Scientist: The target is the Clp R domain of ClpC, the ATP-binding subunit of the ATP-dependent Clp protease from Staphylococcus aureus.

Its sequence is: FGRLTERAQRVLAHAQEEAIRLNHSNIGTEHLLLGLMKEPEGIAAKVLESFNITEDKVIEEVEKLIGHGQDHVGTLHYTPRAKKVIELSMDEARKLHHNFVGTEHILLGLIRENEGVAARVFANLDLNITKARAQVVKALGN

The 94-residue starting minibinder is: SREEEIRALIREIIALLKRLVERAKKSPRARFWLELILEALALFIEESARNGGKFNPSELKSFVILLRIFLENPPSEDQDDELEDEDDRRWRQQ

Where does it sit?

Colleague: It covers the target's N-terminal loop and nearby helices, where nonpolar patches lie among charged residues. All structures and binding outcomes here are computed, not measured.

Scientist: Call the best binder so far the template. Its Q94 touches target I66 and hydrogen-bonds to that backbone. Does Q94V match, exceed or fall short of the template?

Colleague: It falls short in the prediction. Valine contacts target I66 and G67, but its side chain cannot hydrogen-bond, which may explain the loss.

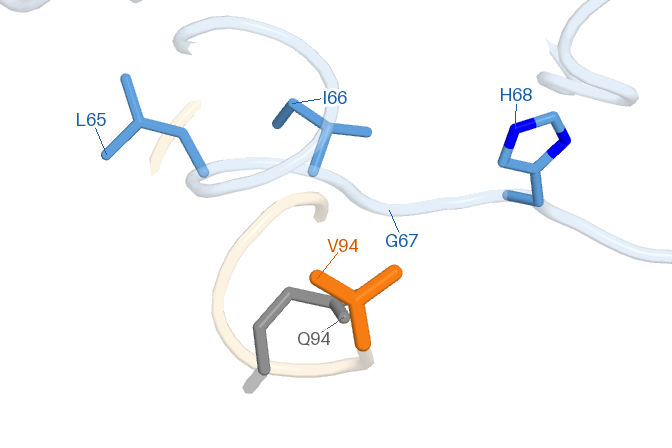
Q94V beside target I66 and G67, with the old side chain gray, the new one orange and target residues blue. The close-ups each come from a single predicted structure, whose polar contacts are dashed; the text follows the consensus of the predictions, so the two can differ.

Scientist: Binder I65 meets target L4 and Q9, binder I69 meets target Y78 and I86, and binder D87 pairs with target R81. Is I65E+I69Y+D87A better or worse?

Colleague: Far worse, as modelled, with no reliable placement of the binder. Adding charge and bulk at nonpolar contacts could be responsible, as could removing the salt bridge.

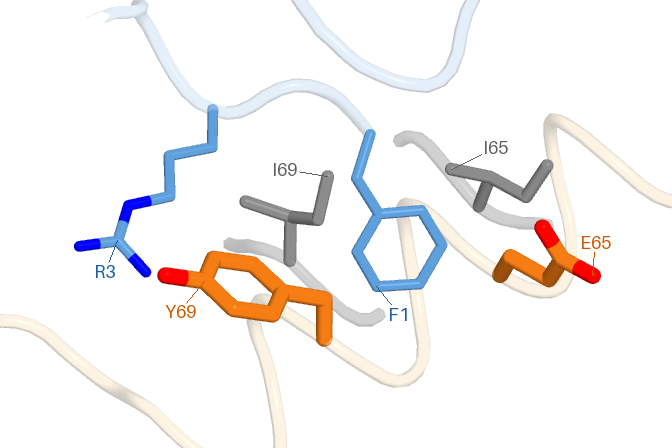
I69Y and I65E with target F1 and R3, the old binder overlaid on the new pose.

Scientist: Binder L43 and N73 only graze target F1 and H77, respectively. True or false: L43D+N73G outperforms the template.

Colleague: False, a tie is predicted, so the template stays. The binder shifts and its G73 backbone bonds to target H77, but a salt bridge to target R94 disappears, perhaps cancelling the gain.

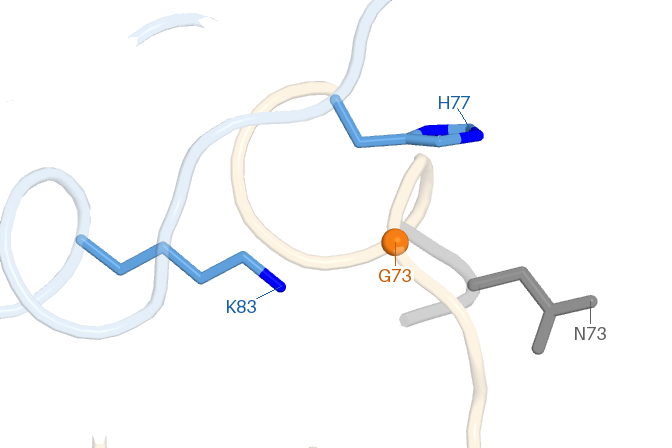
N73G near target H77 and K83.

Scientist: Binder E82 brushes target P80, and binder E84 brushes target R81. Your call on E82I+E84W: keep, cut or indifferent?

Colleague: Indifferent; computed binding is flat. The tryptophan lies against target P80, R81 and K84, while the isoleucine finds no lasting partner. Packing lost at binder W33 and I69 may offset the addition.

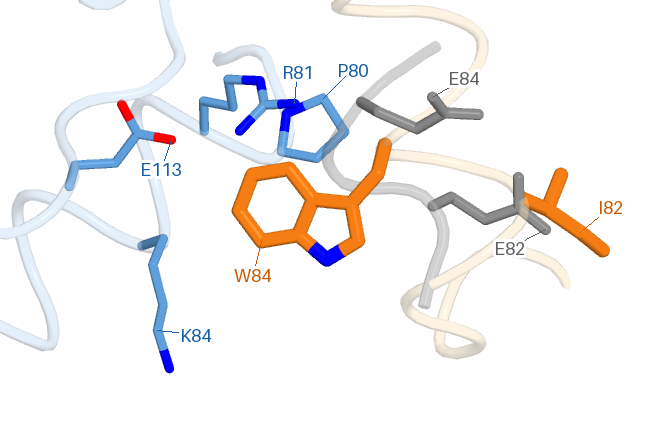
E84W and E82I near target P80, R81 and K84.

Scientist: Binder W33 rests on target E87 and M90. Binder D87, besides pairing with target R81, sits near the like-charged target E30. Imagine W33Y+D87Y: how does affinity compare?

Colleague: Predicted affinity is roughly unchanged. Binder Y33 keeps the same partners, suggesting a smaller ring suffices. Binder Y87 reaches target S25 and N26, shedding both an attraction and a repulsion.

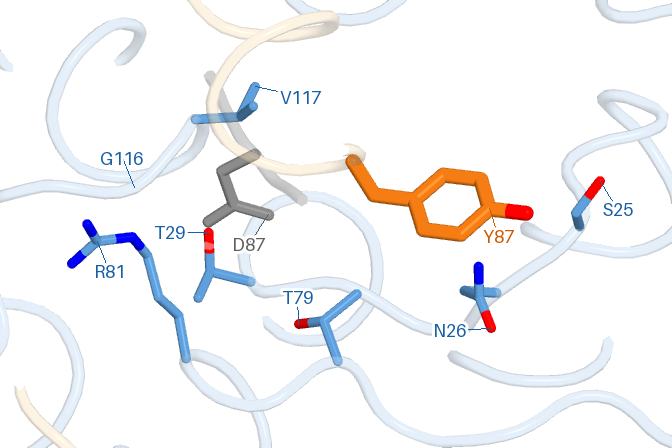
D87Y with target S25, N26 and R81.

Scientist: Binder S62 nestles against target R3 and bonds to the backbone of target L4, a residue binder I65 also touches. Binder E86 meets target P80. True or false: S62Y+I65L+E86W costs binding.

Colleague: True, the predicted loss is large, and the mutant has no dependable pose. Tyrosine may be too big for serine's place, though the other changes could contribute.

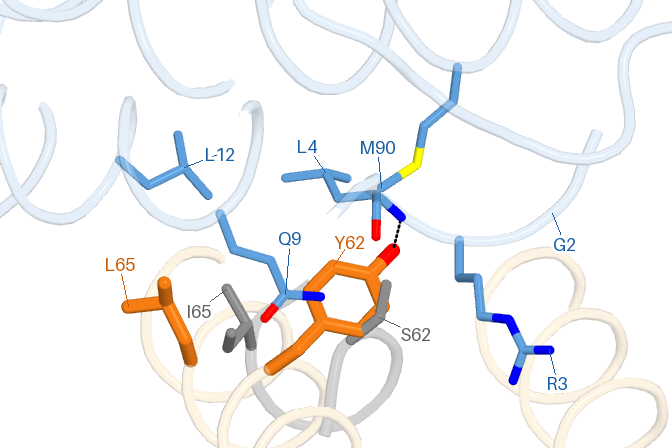
S62Y and I65L near target R3, L4 and Q9.

Scientist: Binder E59, on helix 3, forms a salt bridge with target R3. Does E59D retain the template's binding, exceed it or fall short?

Colleague: It is predicted to exceed it, and becomes the template. Aspartate keeps the bridge, and binder F70 gains contact with target M90. The shorter acid may hold the arginine with less flexibility to give up.

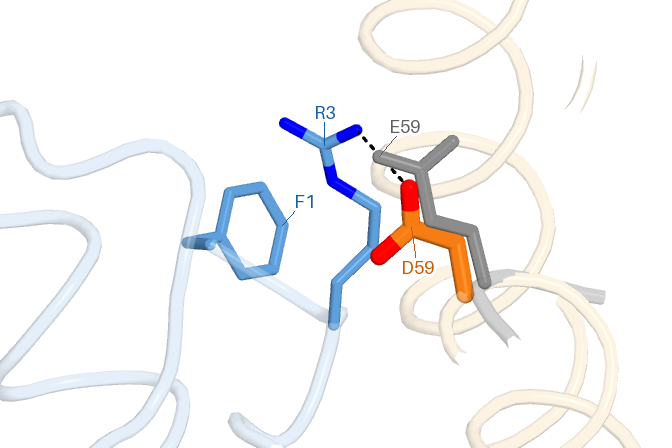
E59D beside target F1 and R3.

Scientist: Binder S58 now touches target E6 and bonds to target Q9, while binder D87 leans on target R81. Does S58Y+D87L bind better or worse?

Colleague: Probably worse, by the prediction. Tyrosine keeps the backbone bond to target Q9 but loses the side-chain one, and leucine makes no persistent contact. Either loss might matter.

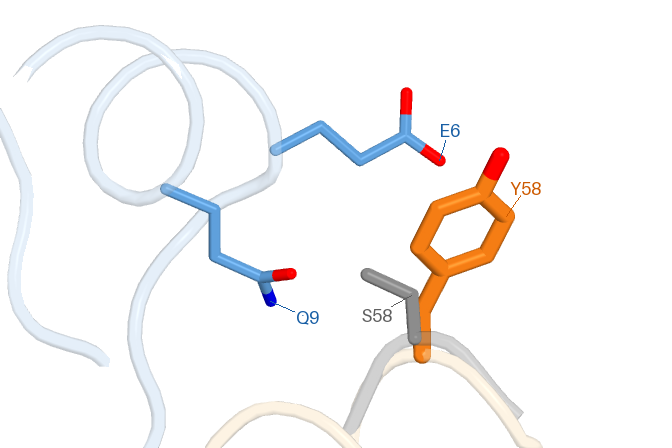
S58Y beside target E6 and Q9.

Scientist: Binder N73 now just reaches target K83. True or false: N73D beats the template.

Colleague: False, they tie in the model. Aspartate bonds to target H77 and, through its backbone, to target K83. Binder R90 loses its salt bridge to target E30, possibly evening things out.

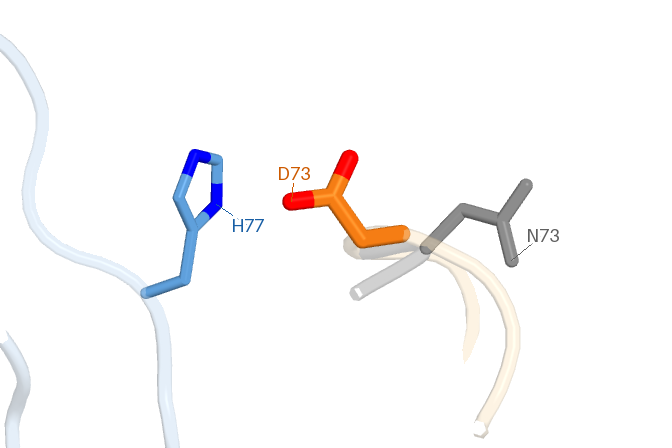
N73D beside target H77.

Scientist: Binder F32 lies on target E87, binder E72 contacts target H77, Y78 and K83, and binder D87 still touches target R81. Keep, cut or indifferent on F32R+E72S+D87Y?

Colleague: Keep; predicted binding improves, making this the template. Arginine forms a salt bridge with target E87, despite target K84 nearby. Serine preserves the bond to the target's Y78 backbone, and tyrosine settles against target I66 and V117. The charge pairing and new packing plausibly help, but no change is isolated.

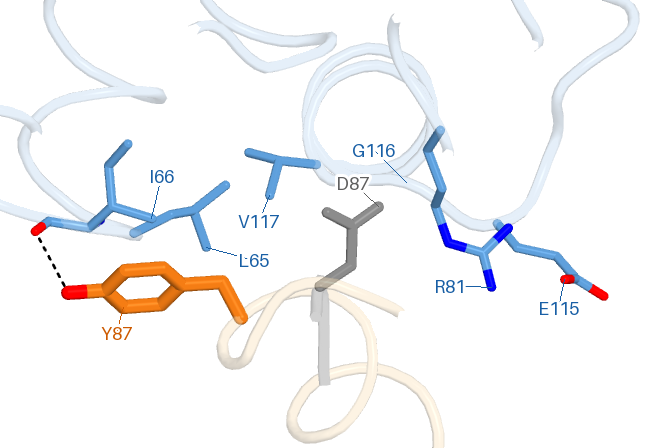
D87Y among target I66, R81 and V117.

Scientist: Binder W33 contacts target K83 and E87, binder L43 rests on target F1, and binder D81 has no regular partner. Picture W33R+L43D+D81E: where does its affinity stand?

Colleague: Comparable affinity is expected. Binder R33 pairs with target E87 while binder R32 loses that bridge, which looks like an even swap. Binder D43 only skims target F1 and R3, and binder E81 stays unengaged.

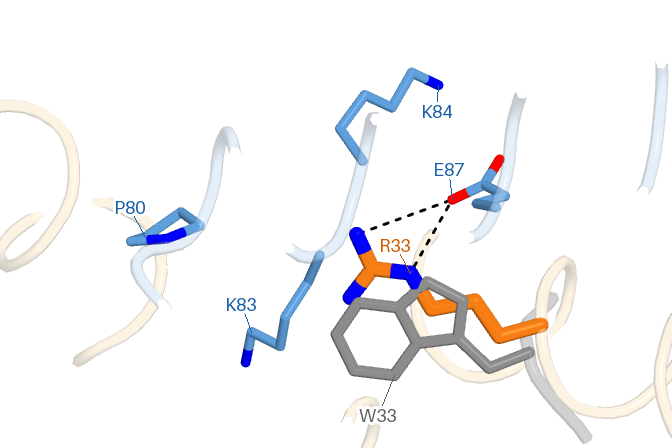
W33R near target K83 and E87.

Scientist: Binder L36 sits against target F1, E87 and M90, and binder D59 pairs with target R3. True or false: L36Y+D59Y sacrifices some binding.

Colleague: True, modelled binding drops. The pose shifts, with binder Y36 on target M90 and R94, and binder Y59 hydrogen-bonding to target R3. Losing the salt bridge and some packing around target F1 could each contribute.

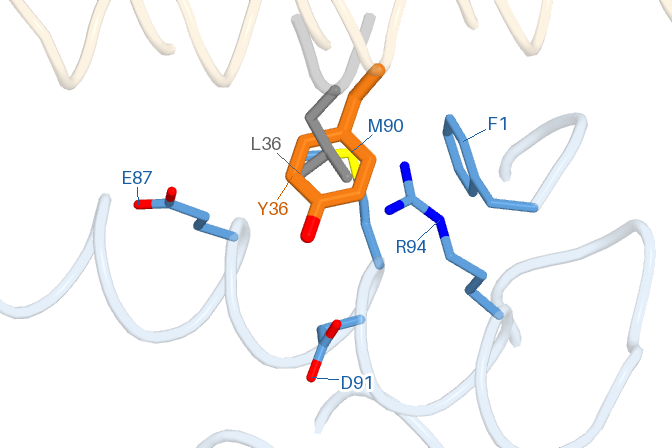
L36Y among target F1, M90 and R94.

Scientist: Binder R29 lightly touches target P80, K84 and E87, while binder S62 bonds to target L4 and Q9. Does R29E+S62M equal, surpass or trail the template?

Colleague: It is predicted to trail far behind. Glutamate approaches the like-charged target E87. Methionine still touches target R3 and L4 but loses serine's hydrogen bonds, and binder E47 lets go of target R3 and N99. Repulsion and crowding are both plausible causes.

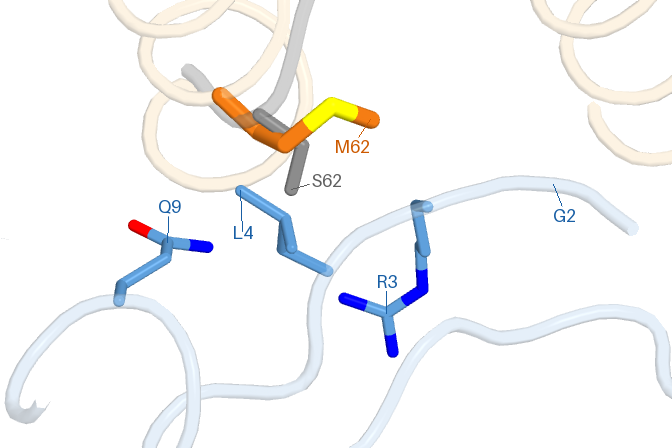
S62M beside target R3, L4 and Q9.

Scientist: Binder K61 scarcely reaches target Q9, and binder N73 now hydrogen-bonds to target K83. Better or worse with K61R+N73G?

Colleague: Better, as computed, so this mutant becomes the template. Arginine has no stable contact and glycine only grazes target H77, so the contacts don't explain the gain.

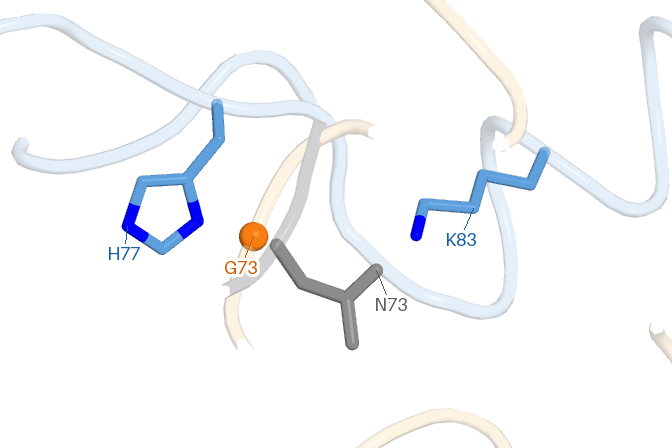
N73G with target H77 and K83.

Scientist: Binder R29 bonds to the target's P80 backbone, binder L36 touches target F1, E87 and M90, and binder F70 covers target I86, E87 and M90. True or false: R29L+L36V+F70W outperforms the template.

Colleague: False, it is expected to underperform. Leucine disengages and valine reaches only target M90, while tryptophan adds packing against target K83. The losses may outweigh that addition.

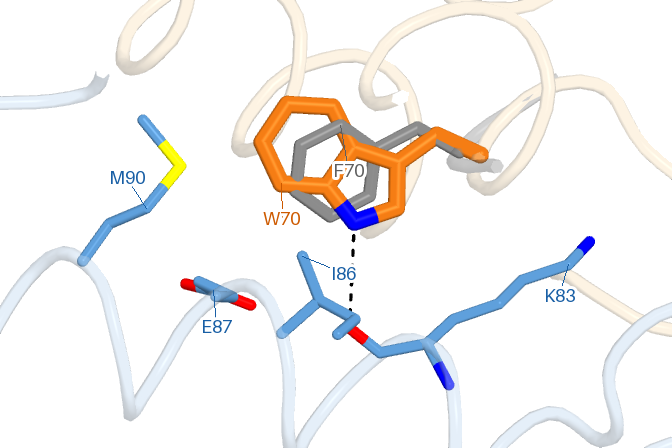
F70W among target K83, I86, E87 and M90.

Scientist: Which design is best overall?

Colleague: The one carrying F32R+E59D+K61R+E72S+N73G+D87Y, predicted to bind far better than the start.

Its sequence is: SREEEIRALIREIIALLKRLVERAKKSPRARRWLELILEALALFIEESARNGGKFNPSDLRSFVILLRIFLSGPPSEDQDDELEDEYDRRWRQQ

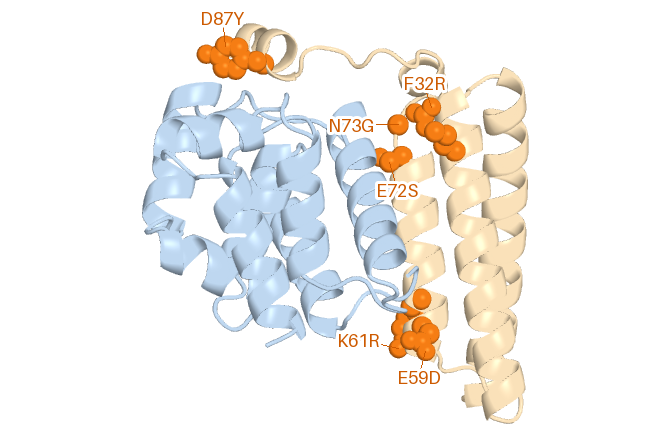
The final complex, with the target pale blue, the binder pale orange and side chains differing from the start as orange spheres.

Scientist: What does this target want from a binder?

Colleague: The predictions favor a nonpolar face on helices 2 and 3. Binder L36, A40 and L43 surround target F1, while binder I65, L66, I69 and F70 cover target L4, Y78, I86 and M90. Position 43 seems forgiving, since both mutants with aspartate there tie.

Around that face, they favor complementary charges: acids at binder 47 and 59 for target R3, with aspartate preferred at 59, an acid at binder 39 for target R94, and an arginine near target E87. Serines at binder 62 and 72 hydrogen-bond to the target's backbone at L4 and Y78.

They argue against valine at binder 94 and, less certainly because the changes come in groups, against bulk at binder 62, acids at 29 or 65, tyrosine at 59 or 69, and tyrosine or valine at 36. Extra contacts from the binder's loops do not by themselves ensure better predicted binding.